# Fitting a nanobody to a MazG-like protein

How does a binder grip a surface where acids, bases and small hydrophobic patches sit side by side? Covering a charged group strips away its water, a cost that usually needs a polar partner to repay. That is the problem posed by this site, formed by helices and loops on an NTP pyrophosphohydrolase MazG-like domain-containing protein from Actinomycetes. The structures here are models, so read every effect on binding as a prediction, not a measurement.

Target sequence: MKPLPPGPLTLAQIQEYVSKMELERGFADSTTVDQALKLAEETGEVCKAVRKSASLSMDPNSRVGELGAELADVLIYVASIANREDIDLGQALRDKELVNEQRTWH

Starting nanobody: QVQLQESGGGLVQPGGSLRLSCAASGSTSGIYYMGWYRQVPGKERELVATITNLGATLFADSARGRFTISRGNAKNTVYLQMNNLKPEDTAVYYCWSVKLSVGREETWGQGTQVTVSS

This is the structural model for those sequences.
Amino acid sequence: MKPLPPGPLTLAQIQEYVSKMELERGFADSTTVDQALKLAEETGEVCKAVRKSASLSMDPNSRVGELGAELADVLIYVASIANREDIDLGQALRDKELVNEQRTWH
Amino acid sequence: QVQLQESGGGLVQPGGSLRLSCAASGSTSGIYYMGWYRQVPGKERELVATITNLGATLFADSARGRFTISRGNAKNTVYLQMNNLKPEDTAVYYCWSVKLSVGREETWGQGTQVTVSS
């Protein structure tokens, strides 16, 4: 399996990588529903990591990079869902932001 | 419902080549991956190759380096190019597709015979 290239990554490259990773590591049989449940769980891990980061001065063994790892897992689950549903994440974001620009935020 | 139609099987001498085709029709939206299994009588089906809708591929060890898998432009057709065929490649080859949305939905073709014999 080829590693991710160095430097900036596009969303398409991330989706392609996740598709290959899941095939090679045996994760390709989980459904969109299964991945959505894992994504929900992973947001909890992000919350825990944020709390630890906020407490860093009180815990010298805490690692600042822990949040980065949890965010990477979120990104993987998002791509995993998109791949199963044949969604281009970049296009989905563009479309959504056009709608968001028209909304009134209170 | 997805329907799968295989073609391209036949008799070939050792060292020869065959190209199998599989066309998906019906409700093909949401097919995440397609591929090929093969079955020798009296044995379980075994994976030969898989390709995802993003073009990622996986091969069984017995096929690696000799076989390639690809999708057609419309993504509803998958091809298995089999080179340097050996007698142990003799089997019924089944096309297979999977959707993974709400549940896992598998569809299997009827199979096409490949025979490698002198």

Residues are numbered sequentially along each chain, without an antibody scheme. All substitutions are in the nanobody, whose binding loops are CDR1, CDR2 and CDR3. Each mutant is built on and compared with the working design, the best so far.

## Across the binding loops

What does A56W+L100K do? Predicted binding is far weaker. Binder A56 originally rests against target S19 and K20, while L100 lies against target D29 and R84 and hydrogen-bonds to target T32 through its backbone. The mutant has no reliable pose, so crowding by tryptophan and a misplaced lysine charge are only possible explanations.

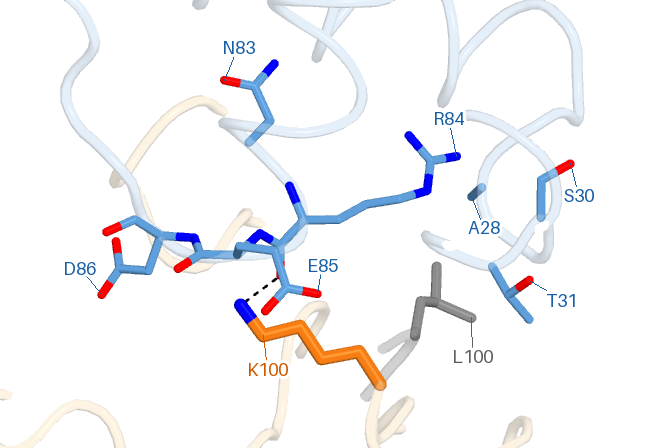
L100K near target A28, T31 and R84, with the old side chain gray, the new one orange and target residues blue. In every panel, a dashed line is a polar contact in that particular model; some don't hold up in repeat predictions, and the text doesn't count them.

How does Y33F+R104P fare? It scores about level with the working design and is not kept. Without its hydroxyl, binder residue 33 leaves target A28 and D29 for E22 and L23. Proline replaces the salt bridge to target D29 with contact to T31. New contacts elsewhere, including a hydrogen bond from binder Y32 to target N83, may offset the losses.

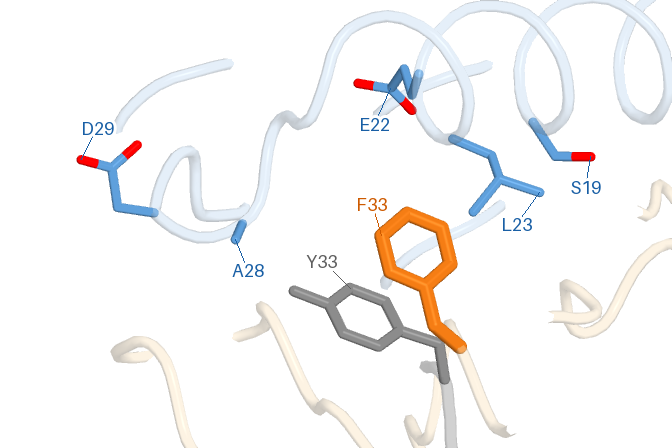
Y33F beside target E22, L23, A28 and D29.

What about L54Q+V98L? This pair is expected to help, and it enters the working design. Glutamine keeps leucine's contacts with target Q15, S19 and N83, reaches E16 and adds a hydrogen bond to N83, so an amide plausibly suits this polar patch. Binder L98 grazes target A28, where valine had no lasting contact, and binder Y33 loses its bond to target D29. Either substitution could be responsible for the gain.

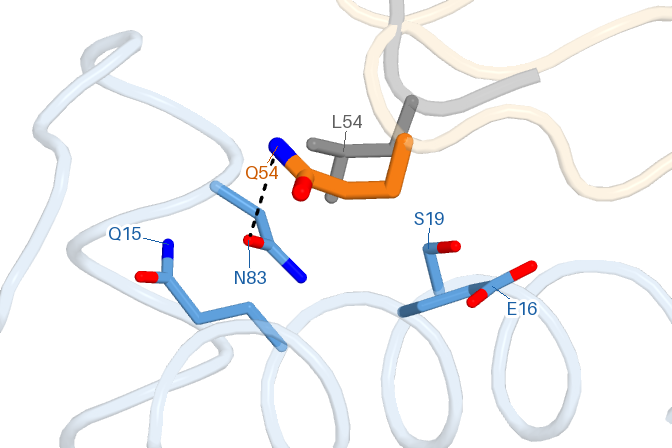
L54Q among target Q15, E16, S19 and N83.

What follows from S101R+R104V? The mutant scores below the working design. R101 keeps the backbone bond to target T32 and turns serine's hydrogen bond with target E85 into a salt bridge. V104 gives up the bridge to target D29 and only brushes that loop. One ion pair apparently cannot stand in for the other.

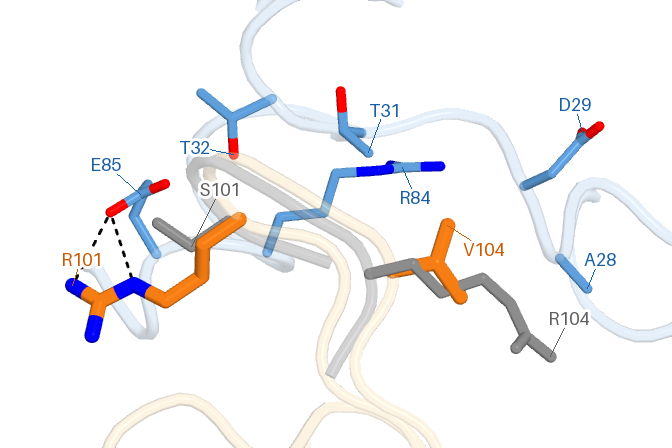
S101R+R104V with target D29, T31, T32 and E85.

## The helical face and its neighboring loop

How does Q54S+L58D compare? It is expected to hurt badly, and no dependable pose emerges. Serine may be too short to reproduce glutamine's contacts from target Q15 across to N83. Aspartate, meanwhile, puts a charge where binder L58 made a hydrophobic contact with target L23.

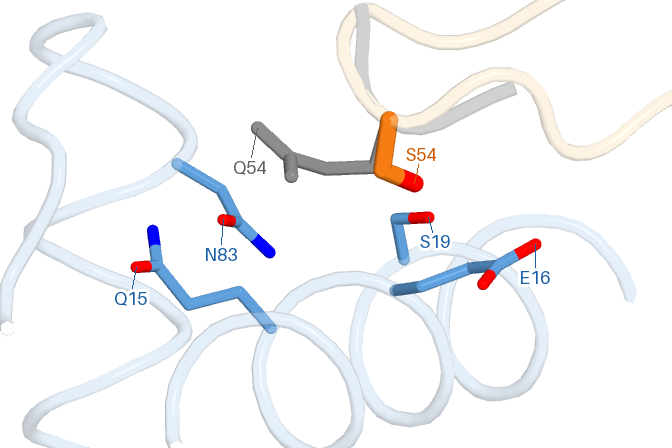
Q54S laid onto the earlier pose, near target Q15, S19 and N83.

And Y33N+L100S? Predicted binding weakens sharply. Binder Y33 lightly touches target E22, L23 and A28, while L100 now sits against target A28 and R84. Smaller polar side chains probably leave that surface poorly covered, though the mutant's placement is too uncertain to tell.

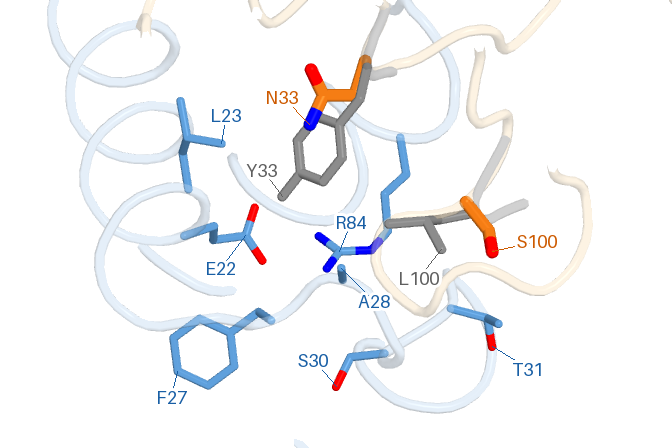
Y33N+L100S overlaid on the earlier pose, with target L23, A28 and R84.

What happens with Q54S+R104A? It scores far below the working design, with no settled binding position. The pair removes both the amide that bonds to target N83 and the charge that pairs with target D29. Serine at 54 has now appeared in two heavy losses, though never alone.

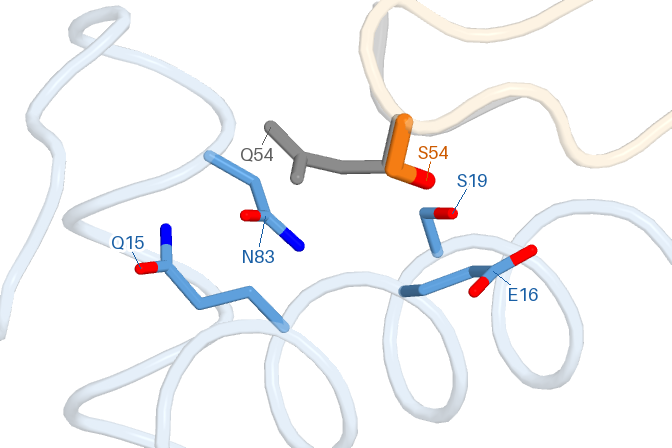
Q54S placed on the earlier pose, beside target E16, S19 and N83.

Where does Y33K+S101T land? Predicted binding is much weaker, and the complex cannot be modeled with confidence. Lysine brings charge close to the nonpolar target L23 and A28. Threonine retains a hydroxyl, but its branch might disturb a residue that bonds to both target E85 and the backbone of T32.

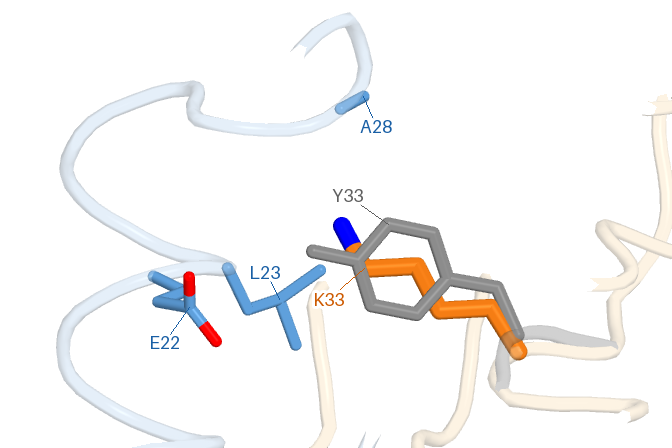
Y33K superimposed on the earlier pose, near target E22, L23 and A28.

What is the effect of Y33F+R104H? It is expected to hurt greatly, and yields no trustworthy pose. Histidine is shorter than arginine and mostly neutral, making it a poor salt-bridge partner for target D29. Yet Y33F+R104P was tolerated in the starting nanobody, so the missing bridge is not a full explanation.

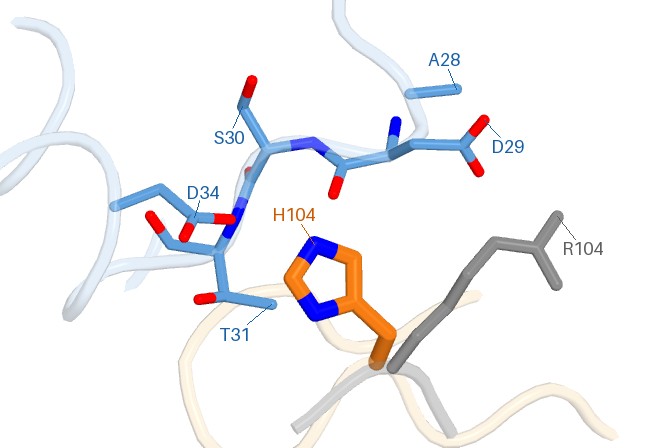
R104H laid onto the earlier pose, with target A28, D29 and T31.

How about S101T+R104N? This mutant falls far below the working design. T101 keeps the backbone bond to target T32 and touches E85, but no longer hydrogen-bonds to it. N104 bonds to the backbone of target D29 instead of pairing with its charge. Looser engagement of both acids may explain the drop, along with packing lost by binder Y32 and T52.

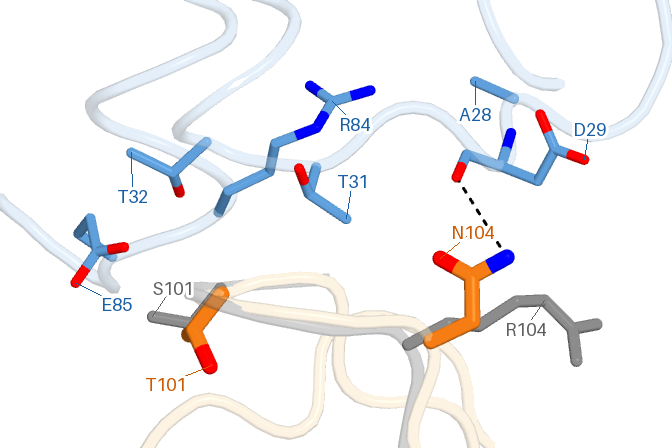
S101T+R104N beside target D29, T32 and E85.

## Around the acidic rim

What does G30N+A56H bring? Predicted binding is weaker. Binder G30 only skims target R84 and D86, whereas asparagine hydrogen-bonds to E85. Histidine keeps alanine's contact with target K20, adds E16 and S19, and bonds to the E16 backbone. However, binder Y32 and T52 lose packing against target S19, as does Q54 against target Q15, suggesting that the additions unsettle the existing fit.

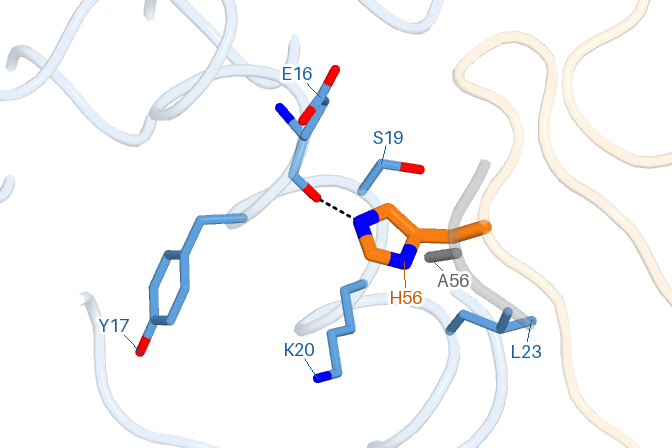
A56H next to target E16, S19 and K20.

How does N53R+Q54T turn out? It scores far lower. R53 preserves asparagine's bond to the backbone of target N83 and adds a salt bridge to D86. T54 bonds to target S19 and still touches E16, but loses glutamine's hold on Q15 and N83. As with serine, short reach at 54 may be the problem.

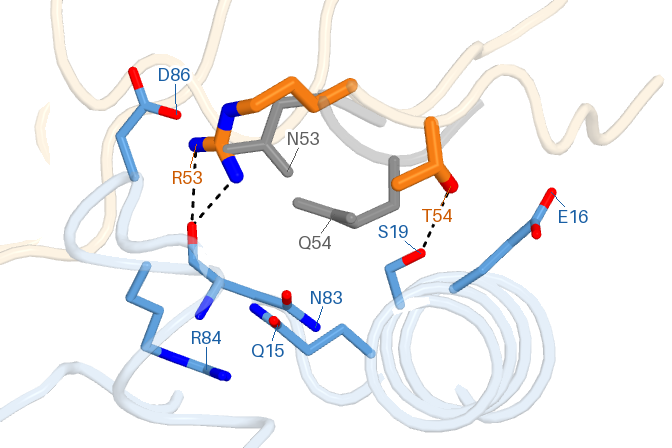
N53R+Q54T with target E16, S19, N83 and D86.

What comes of G30R+G103Y? Predicted binding is stronger, and both substitutions are carried forward. Where glycine hardly met the target, R30 lies against target E85 and forms a salt bridge with it. Y103 only grazes target T31, just as glycine did. The new ion pair is the likelier cause, although this mutant does not isolate it.

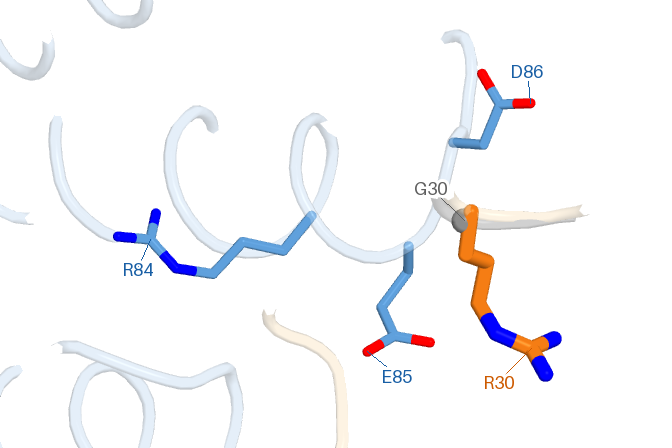
G30R near target R84, E85 and D86.

## CDR3 and the CDR1 aromatics

What does G55L+R104G change? It is expected to hurt severely, leaving the pose unresolved. Binder R104 now bonds to the backbone of target A28 as well as pairing with D29, and glycine has no side chain for either job. Leucine may also strain CDR2, where the flexible G55 just brushes target E16.

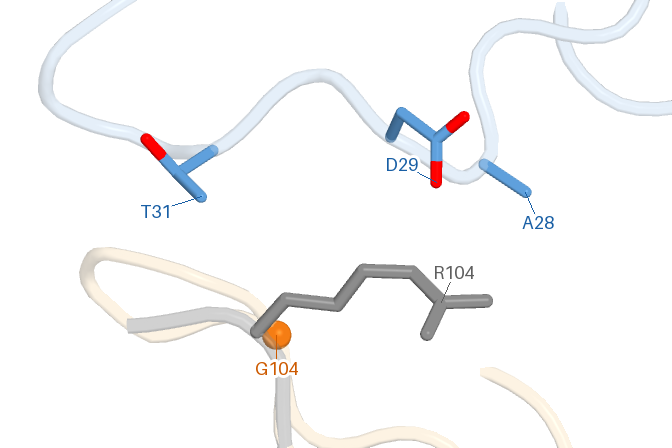
R104G overlaid on the earlier pose, by target A28, D29 and T31.

And L98N+L100R? Predicted binding is far weaker, without a credible pose. Both binder leucines contact target A28, and L100 also lies against target R84. The substitutions presumably spoil this hydrophobic contact, and arginine, like lysine earlier, brings a positive charge close to that of target R84.

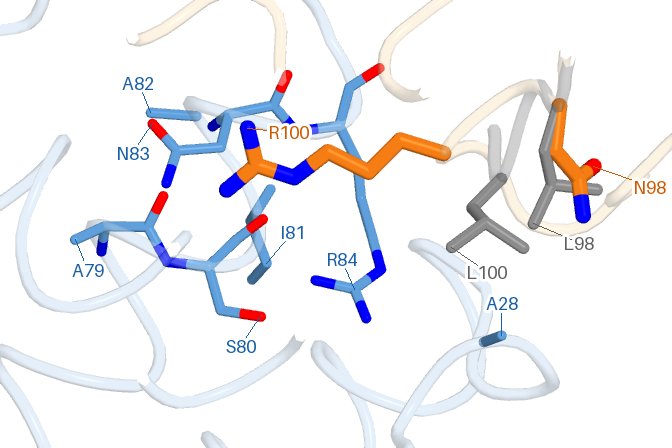
L98N+L100R set on the earlier pose, with target A28, N83 and R84.

Where does Y33F+V102E stand? It scores above the working design and replaces it. F33 keeps tyrosine's contact with target L23 but loses A28, and the hydroxyl, no longer bonded to target D29, seems dispensable. Valine grazed target T31, V33 and E85, while glutamate grazes only T31. Binder S101 also loses its bond to target E85, so the contacts do not explain the gain.

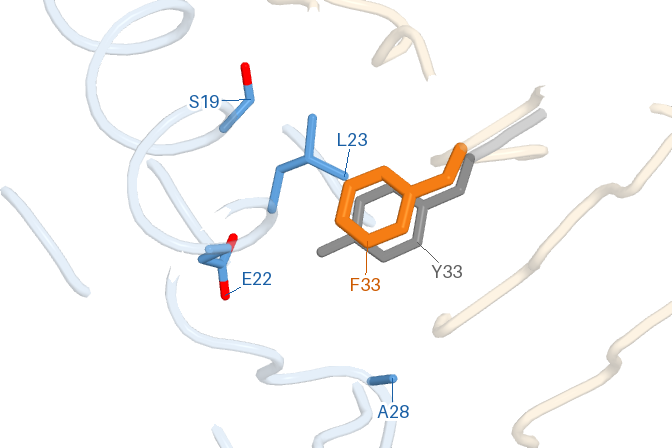
Y33F among target S19, E22, L23 and A28.

How does L100Y+S101D do? It is expected to hurt considerably. Tyrosine touches target S30 and R84 and bonds to the A28 backbone, but aspartate makes no lasting contact. Both backbone bonds to target T32 disappear, and binder L98 leaves target A28. Extra bulk, or an acid near target E85, may push CDR3 out of alignment.

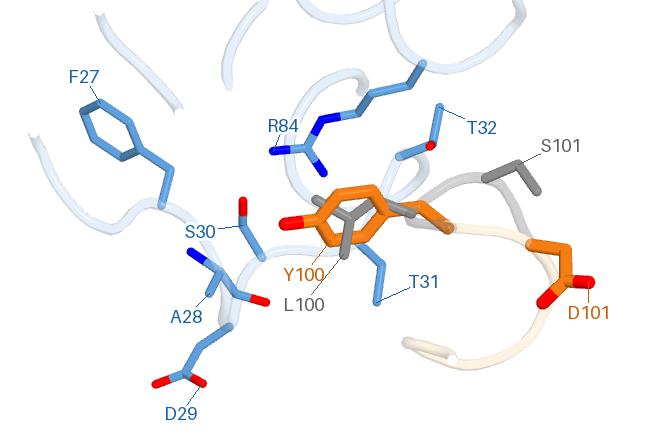
L100Y+S101D with target A28, S30, T32 and R84.

What about Y32P+L98I? It scores far below the working design and cannot be placed reliably. Binder Y32 contacts target S19, E22, N83 and R84, with hydrogen bonds to E22 and N83. Proline lacks both its aromatic ring and its hydroxyl, a likely cause, although isoleucine could also fit target A28 less well than leucine.

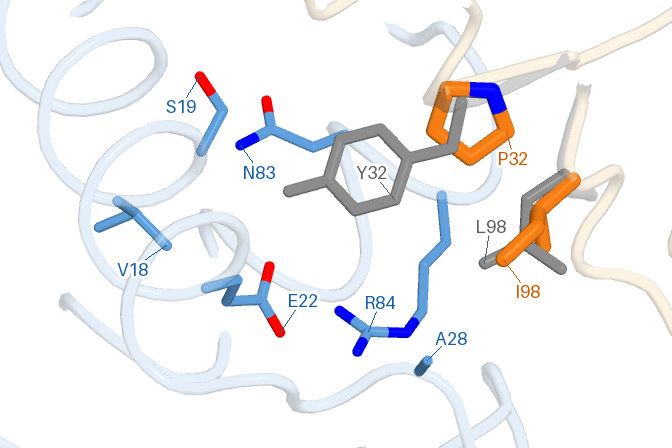
Y32P+L98I laid onto the earlier pose, near target E22, A28, N83 and R84.

## The whole interface

The best design overall carries G30R+Y33F+L54Q+V98L+V102E+G103Y. Its predicted binding is far stronger than the starting nanobody's, and its interface is modeled with confidence.

Final sequence: QVQLQESGGGLVQPGGSLRLSCAASGSTSRIYFMGWYRQVPGKERELVATITNQGATLFADSARGRFTISRGNAKNTVYLQMNNLKPEDTAVYYCWSLKLSEYREETWGQGTQVTVSS

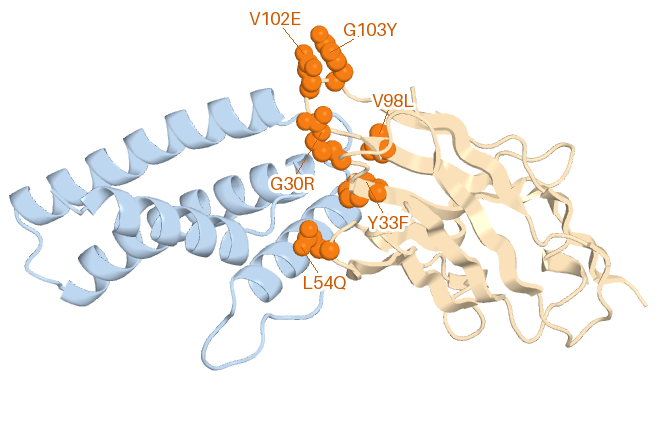
The final complex, with the target pale blue, the binder pale orange and side chains that differ from the start as orange spheres.

Because substitutions come in pairs, the preferences at single positions are inferences. Against the target's polar helical surface, the predictions favor hydrogen-bonding side chains: binder Y32, N53 and the long amide of Q54 converge on target N83, while binder T52 bonds to target S19. Nonpolar patches call for nonpolar partners, with binder F33 and L58 on target L23, and binder L98 and L100 on target A28. Leucine at 100 and a small serine at 101 also accommodate CDR3's backbone pairing with target T32. At the edges, binder R30 and R104 reach target E85 and D29, respectively.

The predictions disfavor shortening binder residue 54, enlarging 56, losing the rings at 32 and 33, and putting charge at 58, 100 or 101. Replacing binder R104 nearly always accompanies a loss. They favor adding a salt bridge or hydrogen bond where it leaves these central contacts in place.